Researcher: The target is vesicle-fusing ATPase, with this sequence: MTDRFMQAARCPTDELSLTNCAVINDKEPQFEQHVTVRNVAHMYVFTLKKHPSVNAGTIAFSLPQRKWAGLSIGQEVKGRLHVY

The starting antibody Fv, its heavy chain (HC) and light chain (LC) each numbered sequentially, is: VH: EVQLQESGPSLVKPSQTLSLTCSVTGDSMTFYSESWIRKFPGNKLEYMGYIGKSGKPTYHPSLKSRISITRDTSKNQHYLQLSSVTTEDTATYYCANLGNQYWGEGTLVTVSA VL: DIVLTQSPATLSVTPGDSVSLSCRASQSVEESLHWYQQKSHESPRLLIKYKDEKLSGIPSRFSGSGSGTDFTLSINSVETEDFGMYFCQQDDDGFRTFGGGTKLEIK

This is the structural model for those sequences.
């Protein structure tokens, strides 16, 4: 398993925002169901979903998710991805 | 508690490189993205750039030809270099975490002949 | 480039007055608008994140409102410790930008 840094982005559509998932590009390597975000002294866990509308190298969060975890657009999020 | 402190020269001559250090205590900098912000005379704030958890920097487009942000995780420090300075770069320079909850005290850098 | 326009530039008040400070964005930032206070000789202090979420320790007299392009910081019954600069900042799109600030000063 390898840590991967992805930039936080806004969800491209309202439909993806309603999934309550953090969304990555459908071509990203991923076998973990979740991503953990550390902000200050707190840890936040999100379920991952793939979708082609999210740019490679980014991980999209809905506005409520960004508020909950204290994420800024462009902030790096550390994810654990399965290395093929 | 995370604490940040800027250090470096307070006076820089035009055309030289401004170099500042931000020292982080209370936690490892690998858990945070770190940024540089400056306040000009007249109370204008400019977000200069930041260095991500990966060590990759992102710069303000207007500064990208002159700015370098780097770090040394073993010293828990990150660094600002701004080349070819002019008197218009006179400002108070702050380091802060990306969420801007923790700020250094700021250091005034004057660019003058 | 999102431009944040703060008004008024200066607001002169007597302690006990209630005030509203405006921040207008050149395009929608949704709720990603944050407010800072900076007193003389101090570093900026984050007061409110995401338009209306006060940080711990921020007095109840401070509140934020708005969304999209129009945002307001309200201070009910200004105290002498509140005088200083107030900045808004966005991080919704493009590169992060600050507003020009509002100076809150004693009349």
């Amino acid at each position: 398993m390898t840590d991967r840094f992805m930039q936080a982005a806004r969800c491209p559509t309202d439909e993806l925002s309603l999934t309550n998932c953090a969304v990555i590009n459908d071509k990203e390597p991923q076998f973990e169901q979740h991503v953990t975000v550390r902000n200050v002294a707190h840890m936040y866990v999100f379920t991952l979903k793939k979708h082609p509308s999210v740019n490679a190298g980014t991980i999209a969060f809905s506005l409520p998710q960004r508020k909950w975890a204290g994420l800024s657009i462009g902030q790096e999020v550390k994810g654990r991805l399965h290395v093929y | 508690e995370v604490q940040l402190q800027e250090s470096g020269p307070s006076l820089v001559k035009p055309s030289q490189t401004l170099s500042l250090t931000c020292s982080v205590t209370g936690d490892s900098m690998t858990f945070y993205s770190e940024s540089w912000i400056r306040k000009f005379p007249g109370n204008k704030l400019e977000y200069m750039g930041y260095i991500g958890k990966s060590g990759k920097p992102t710069y303000h487009p207007s500064l990208k030809s002159r700015i370098s942000i780097t770090r040394d995780t073993s010293k828990n420090q990150h660094y600002l270099q701004l080349s070819s300075v002019t008197t218009e770069d006179t400002a108070t320079y702050y380091c802060a975490n990306l969420g801007n909850q923790y700020w250094g005290e700021g250091t005034l850098v004057t660019v003058s002949a | 480039d999102i431009v944040l326009t703060q008004s008024p530039a200066t607001l002169s008040v007597t302690p006990g007055d209630s005030v509203s400070l405006s921040c207008r964005a050149s395009q929608s930032v949704e709720e990603s608008l944050h407010w800072y206070q900076q007193k003389s000789h101090e570093s900026p202090r984050l007061l409110i994140k995401y338009k209306d979420e006060k940080l711990s320790g921020i007095p109840s007299r401070f509140s934020g409102s708005g969304s999209g392009t129009d945002f307001t910081l309200s201070i009910n019954s200004v105290e002498t410790e509140d005088f200083g600069m107030y900045f808004c900042q966005q991080d919704d799109d493009g590169f992060r930008t600050f507003g020009g600030g509002t100076k809150l000063e004693i009349k």

Modeller: All the structures and outcomes here are model predictions, and none comes from an experiment.

Researcher: The first mutant is HC L98Y, in CDR-H3, where leucine rests against the target's Gln75. What happens?

Modeller: Predicted binding is essentially unchanged, so the starting design remains the baseline. Tyrosine reaches the target's Ser72 as well as Gln75, but HC Lys53 and LC Arg96 lose hydrogen bonds to the target backbone. The gain and losses may cancel.

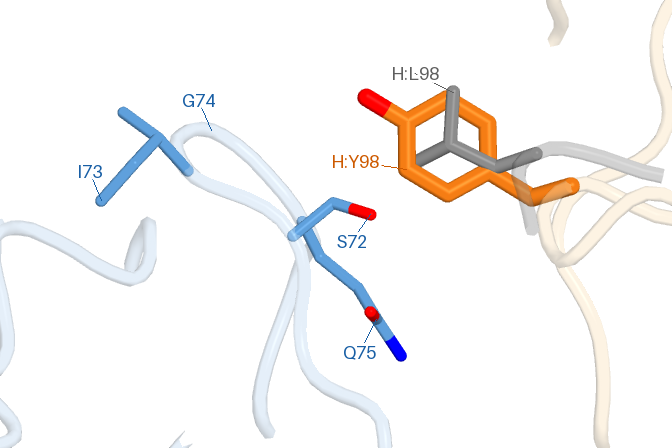
HC L98Y near target Ser72 and Gln75, with the old side chain gray, the new one orange and target residues blue. Each close-up shows one of several predicted models, with close polar atoms joined by dashes; the text follows the consensus of the predictions, so the two can differ.

Researcher: What about LC Y50N + D92L? Tyr50, in CDR-L2, lies against the target's Leu63 and Lys67 and hydrogen-bonds to its Leu71 backbone. Asp92, in CDR-L3, forms salt bridges with target Arg10 and Arg66.

Modeller: That pair is predicted to diminish binding. No reliable bound arrangement emerges, so the new contacts are unknown. Losing either the aromatic ring or the charge pairing could be responsible.

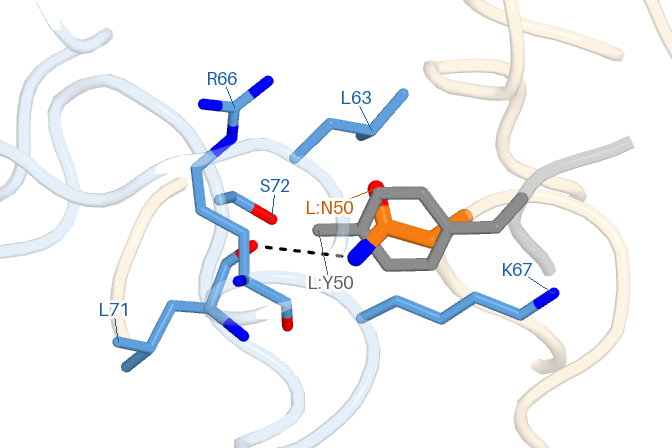
LC Y50N with target Leu63, Lys67 and Leu71.

Researcher: LC Arg96, in CDR-L3, hydrogen-bonds to the backbone of target Ile73. How does R96E fare?

Modeller: It comes out behind in the prediction, and its placement is uncertain. Glutamate cannot donate a hydrogen bond to a backbone carbonyl, and its negative charge may be unwelcome there.

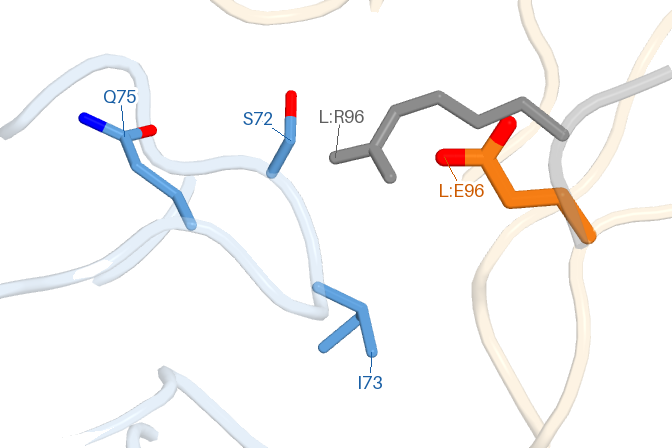
LC R96E beside target Ser72, Ile73 and Gln75.

Researcher: And HC L98M + LC R96Q, replacing the leucine against target Gln75 and that same arginine?

Modeller: Predicted binding is about level, and the baseline stays. Methionine finds no lasting partner, while glutamine only grazes target Ser72. HC Asn100 gains contact with target Val40, and HC Asp27 loses its salt bridge to target Arg38. The arginine seems dispensable here, suggesting that glutamate's charge is the trouble in R96E.

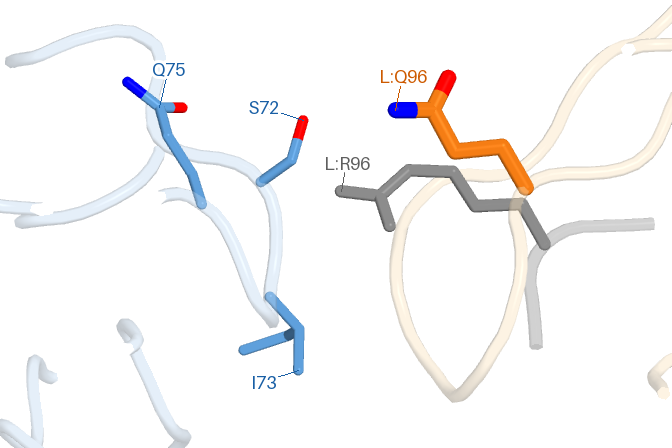
LC R96Q beside target Ser72, Ile73 and Gln75.

Researcher: HC Gly52, in CDR-H2, just brushes the target's Glu76. What does G52E do?

Modeller: It is expected to reduce affinity. The model cannot settle on a complex, but a plausible cause is a longer, acidic side chain crowded against the target's own glutamate.

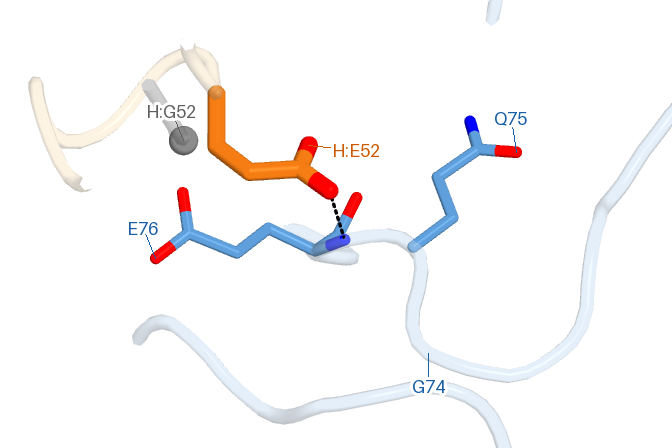
HC G52E near target Gly74, Gln75 and Glu76.

Researcher: Next is LC E30M + S32M, in CDR-L1. Glu30 pairs with target Arg10 and Arg66, and Ser32 lightly contacts target Leu63 and Arg66.

Modeller: This is a poorer predicted binder, with no dependable bound structure. Methionine cannot replace the salt bridges, and extra bulk at position 32 might interfere too. The two effects cannot be separated.

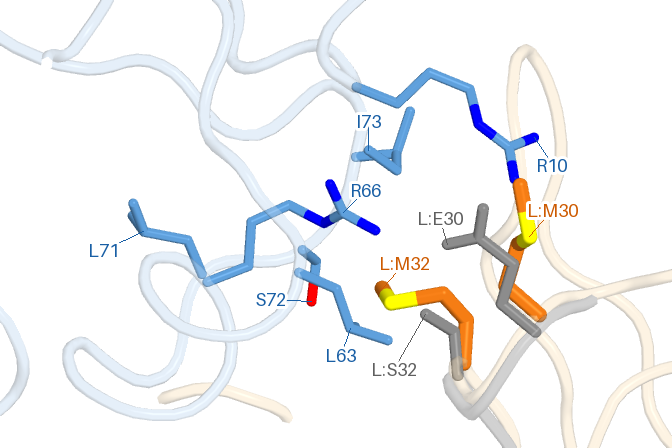
LC E30M + S32M overlaid on the baseline's pose, near target Arg10, Leu63 and Arg66.

Researcher: How about HC S54R + LC Y50R? Ser54, in CDR-H2, touches target Phe5 and hydrogen-bonds to Glu76 through both backbone and side chain. Tyr50 is the ring against target Leu63 and Lys67.

Modeller: Predicted binding is reduced, and the docking is unresolved. Arginine at LC 50 would probably face repulsion from target Arg66 and Lys67, while at HC 54 it may be too long to reproduce serine's close fit.

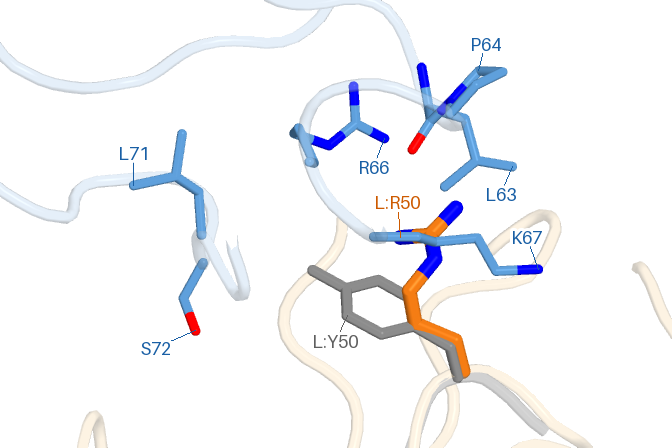
LC Y50R overlaid on the baseline's pose, near target Leu63, Arg66 and Lys67.

Researcher: Then take LC Y50E alone, putting an acid in place of the ring beside target Lys67.

Modeller: The prediction puts it behind the baseline, again without a trustworthy complex. This isolates position 50. Complementary charge apparently cannot make up for tyrosine's broad surface and its hydrogen bond to the target backbone.

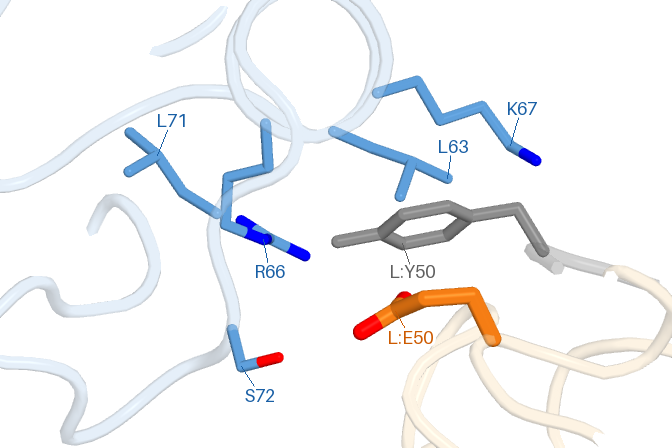
LC Y50E with target Leu63, Arg66, Lys67 and Leu71.

Researcher: What of HC S33K + LC Y50L? Ser33, in CDR-H1, has no persistent target contact, while Tyr50 has its contacts with target Leu63, Lys67 and Leu71.

Modeller: Together they are expected to reduce affinity, and the binding geometry is unclear. Leucine is hydrophobic but lacks the ring and hydroxyl, which fits the other Tyr50 results. The lysine's share is unknown.

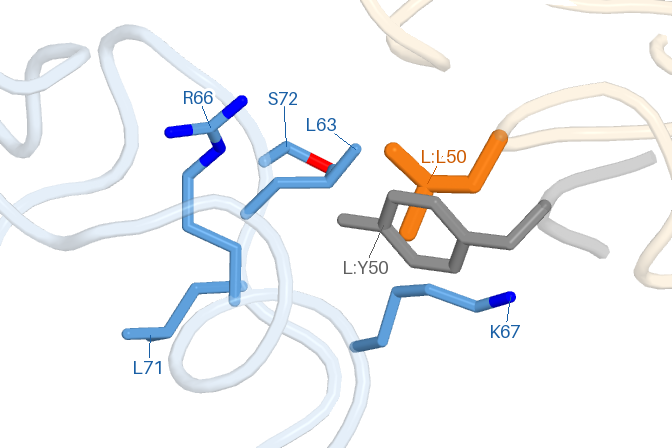
LC Y50L with target Leu63, Lys67 and Leu71.

Researcher: And HC S33D by itself, at that same unengaged serine?

Modeller: It is predicted to boost binding greatly, and becomes the baseline. Aspartate sits against target Gln75 and hydrogen-bonds to the Glu76 backbone, despite the like charge nearby. HC Tyr50 gains a hydrogen bond to target Gln7, HC Lys53 switches a backbone partner from target Arg38 to Glu76, and HC Leu98 reaches target Ser72, although LC Asp91 loses its bond to that serine. A short acceptor may help seat the heavy chain along this strand.

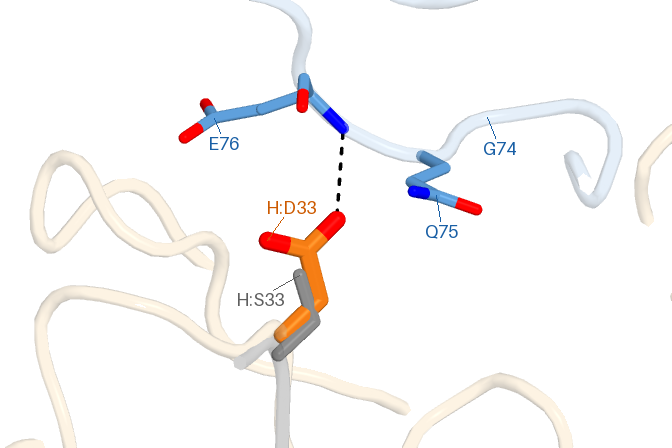
HC S33D beside target Gly74, Gln75 and Glu76.

Researcher: With Asp33 in place, what does HC G99L + LC D93I do? Gly99, in CDR-H3, skims target Ser72, and Asp93, in CDR-L3, skims target Arg10 and Ile73.

Modeller: The mutant is a poorer predicted binder. Leucine only brushes target Gly70 and Ser72, and isoleucine does the same at Arg10. Some contacts appear elsewhere, including at target Val40, but HC Tyr50 loses its hydrogen bonds to target Gln7 and Gly74. The added bulk seems to disturb the fit without burying much surface.

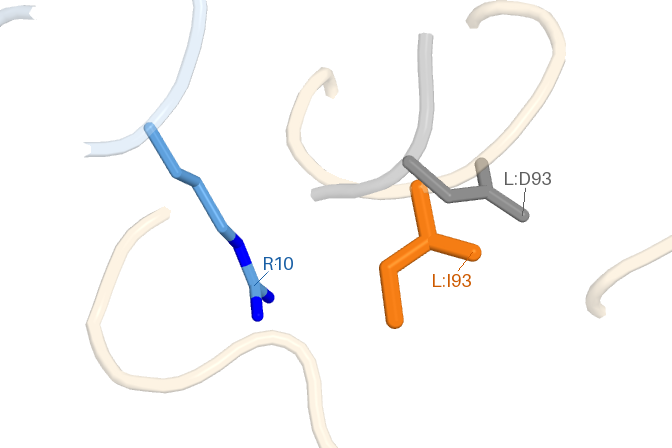
LC D93I beside target Arg10.

Researcher: HC Tyr50, in CDR-H2, makes those hydrogen bonds in the baseline and also leans on target Gly74. What happens with HC Y50N?

Modeller: Predicted binding hardly moves, and the baseline is kept. Asparagine makes no sustained contact, so this tyrosine appears to contribute little. Its lost bonds are therefore unlikely to explain the previous result alone.

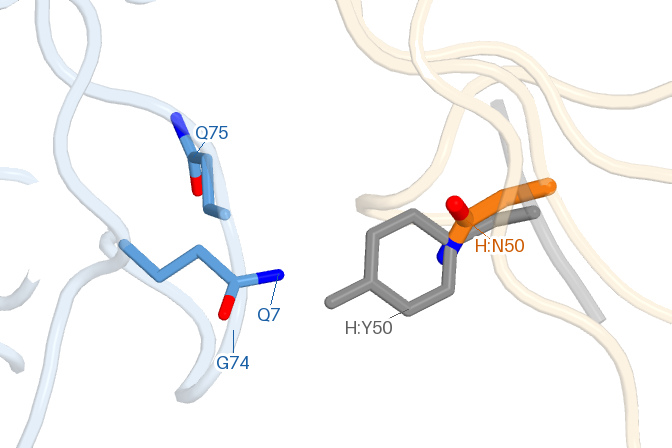
HC Y50N near target Gln7, Gly74 and Gln75.

Researcher: Consider HC G52N + K53V, both in CDR-H2. Gly52 grazes target Glu76, while Lys53 lies against target Phe5 and hydrogen-bonds with Glu76.

Modeller: It falls far behind in the prediction. Asparagine bonds to the target's Gly74 backbone and contacts Glu76. Valine touches Phe5 and Glu76 without lysine's hydrogen bonds, and HC Asp33 loses its bond to the Glu76 backbone. Filling the space at 52 or adding a branched residue at 53 may distort the loop.

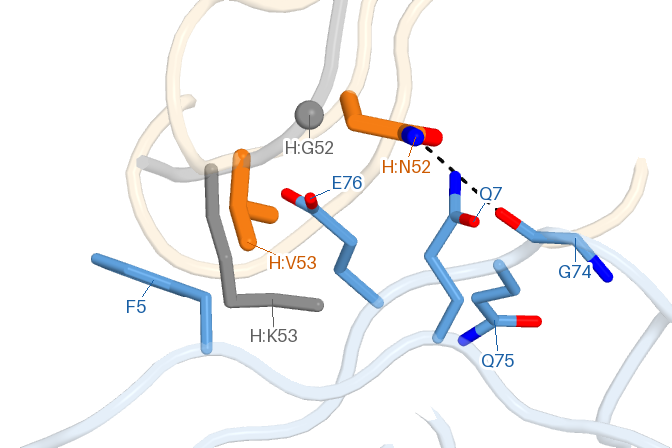
HC G52N + K53V near target Phe5, Gly74 and Glu76.

Researcher: And HC K53H + LC D91R? Lys53 has those same partners, and Asp91, in CDR-L3, now only lightly touches target Ser72 and Ile73.

Modeller: Predicted binding is sharply reduced. Histidine keeps the Phe5 contact and the bond from its own backbone to Glu76, and arginine makes a backbone-to-backbone bond with Ile73. However, the antibody shifts on the target, and HC Asp33 loses its hydrogen bond. A large cation near the target's basic patch could drive that shift, though histidine may contribute.

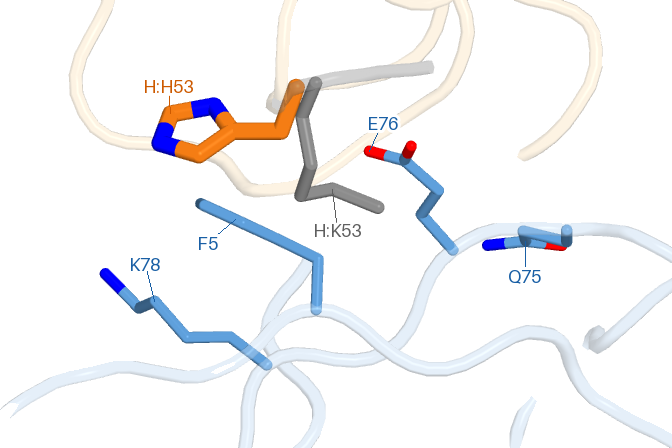
HC K53H near target Phe5, Glu76 and Lys78.

Researcher: What about HC K53M alone, again replacing the lysine against target Phe5 and Glu76?

Modeller: That substitution is expected to enhance affinity, and it joins the baseline. Methionine lies across target Phe5, Glu76 and Lys78, keeping the bond from its backbone to Glu76. A flexible, uncharged chain probably suits the aromatic ring and avoids repulsion from Lys78. LC Glu30 and LC Tyr50 gain polar contacts with target Arg66. HC Asp33 loses its hydrogen bond here too, so that bond alone cannot account for the outcomes.

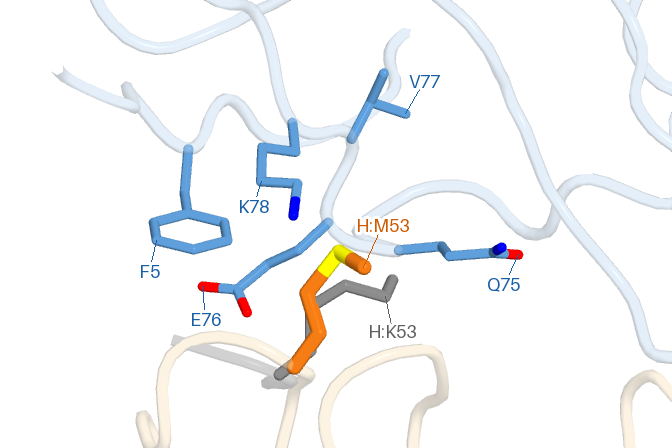
HC K53M with target Phe5, Glu76, Val77 and Lys78.

Researcher: On that baseline, how does HC G52P do, at the glycine skirting target Glu76?

Modeller: It is a much poorer predicted binder, with no credible docked structure. Proline restricts the backbone as well as adding bulk. Every mutant replacing this glycine fares worse, suggesting that the loop needs its small size or flexibility.

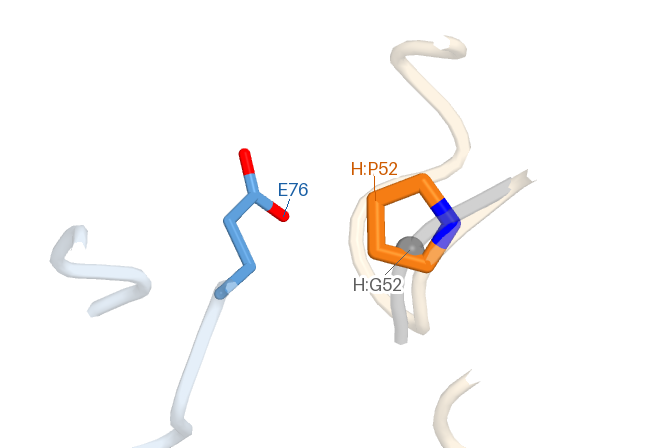
HC G52P beside target Glu76.

Researcher: What about HC L98Y + LC G94A? Leu98 has no stable target contact in this baseline, and Gly94, in CDR-L3, brushes target Ile73 and Gly74.

Modeller: Predicted binding is improved, and both substitutions are kept. Tyrosine now rests against target Asn39 and Val40, while alanine retains glycine's light contacts. HC Tyr32 gains hydrogen bonds to target Gln75 and the Gly70 backbone, though HC Tyr102 leaves Val40. Since L98Y alone is neutral in the starting design, the gain could reflect its changed surroundings, the alanine, or both.

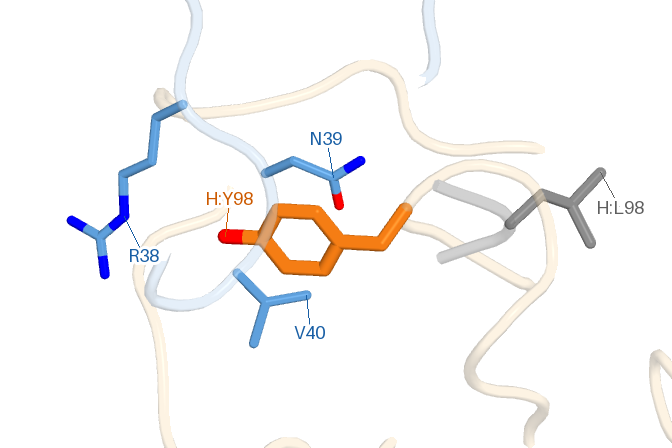
HC L98Y near target Arg38, Asn39 and Val40.

Researcher: Which design is best overall?

Modeller: The one carrying HC S33D + K53M + L98Y and LC G94A. It is a far better predicted binder than the start, with a confidently modelled interface. Its sequence is: VH: EVQLQESGPSLVKPSQTLSLTCSVTGDSMTFYDESWIRKFPGNKLEYMGYIGMSGKPTYHPSLKSRISITRDTSKNQHYLQLSSVTTEDTATYYCANYGNQYWGEGTLVTVSA VL: DIVLTQSPATLSVTPGDSVSLSCRASQSVEESLHWYQQKSHESPRLLIKYKDEKLSGIPSRFSGSGSGTDFTLSINSVETEDFGMYFCQQDDDAFRTFGGGTKLEIK

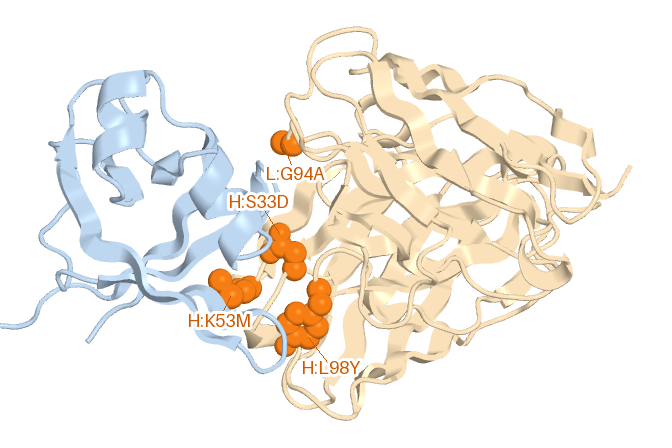
The whole final complex, with the target pale blue, the binder pale orange and side chains that differ from the start as orange spheres.

Researcher: So what does this target want from a binder?

Modeller: Around the target's basic Arg10, Arg66 and Lys67, the predictions favor a tyrosine at LC 50, supplying a ring and backbone hydrogen bonds, surrounded by acids. LC Glu30, Glu31, Glu53 and Asp92 make the modelled salt bridges, though none is tested alone.

Along the target's Gln75 to Lys78 strand and neighboring Phe5, they favor a short acid at HC 33, glycine at HC 52 and a flexible hydrophobic chain at HC 53, with HC Ser54 hydrogen-bonding to Glu76. Near target Arg38, Asn39 and Val40, the best design uses the aromatic HC Phe31, Tyr32 and Tyr98, plus a salt bridge from HC Asp27.

The predictions argue against replacing LC Tyr50 or HC Gly52, and against an acid at LC 96. Less certainly, since those substitutions come in pairs, they disfavor trading the light chain's acids for hydrophobic or basic residues. HC Tyr50 is replaceable despite its hydrogen bonds, so a visible contact need not be one that predicted binding depends on.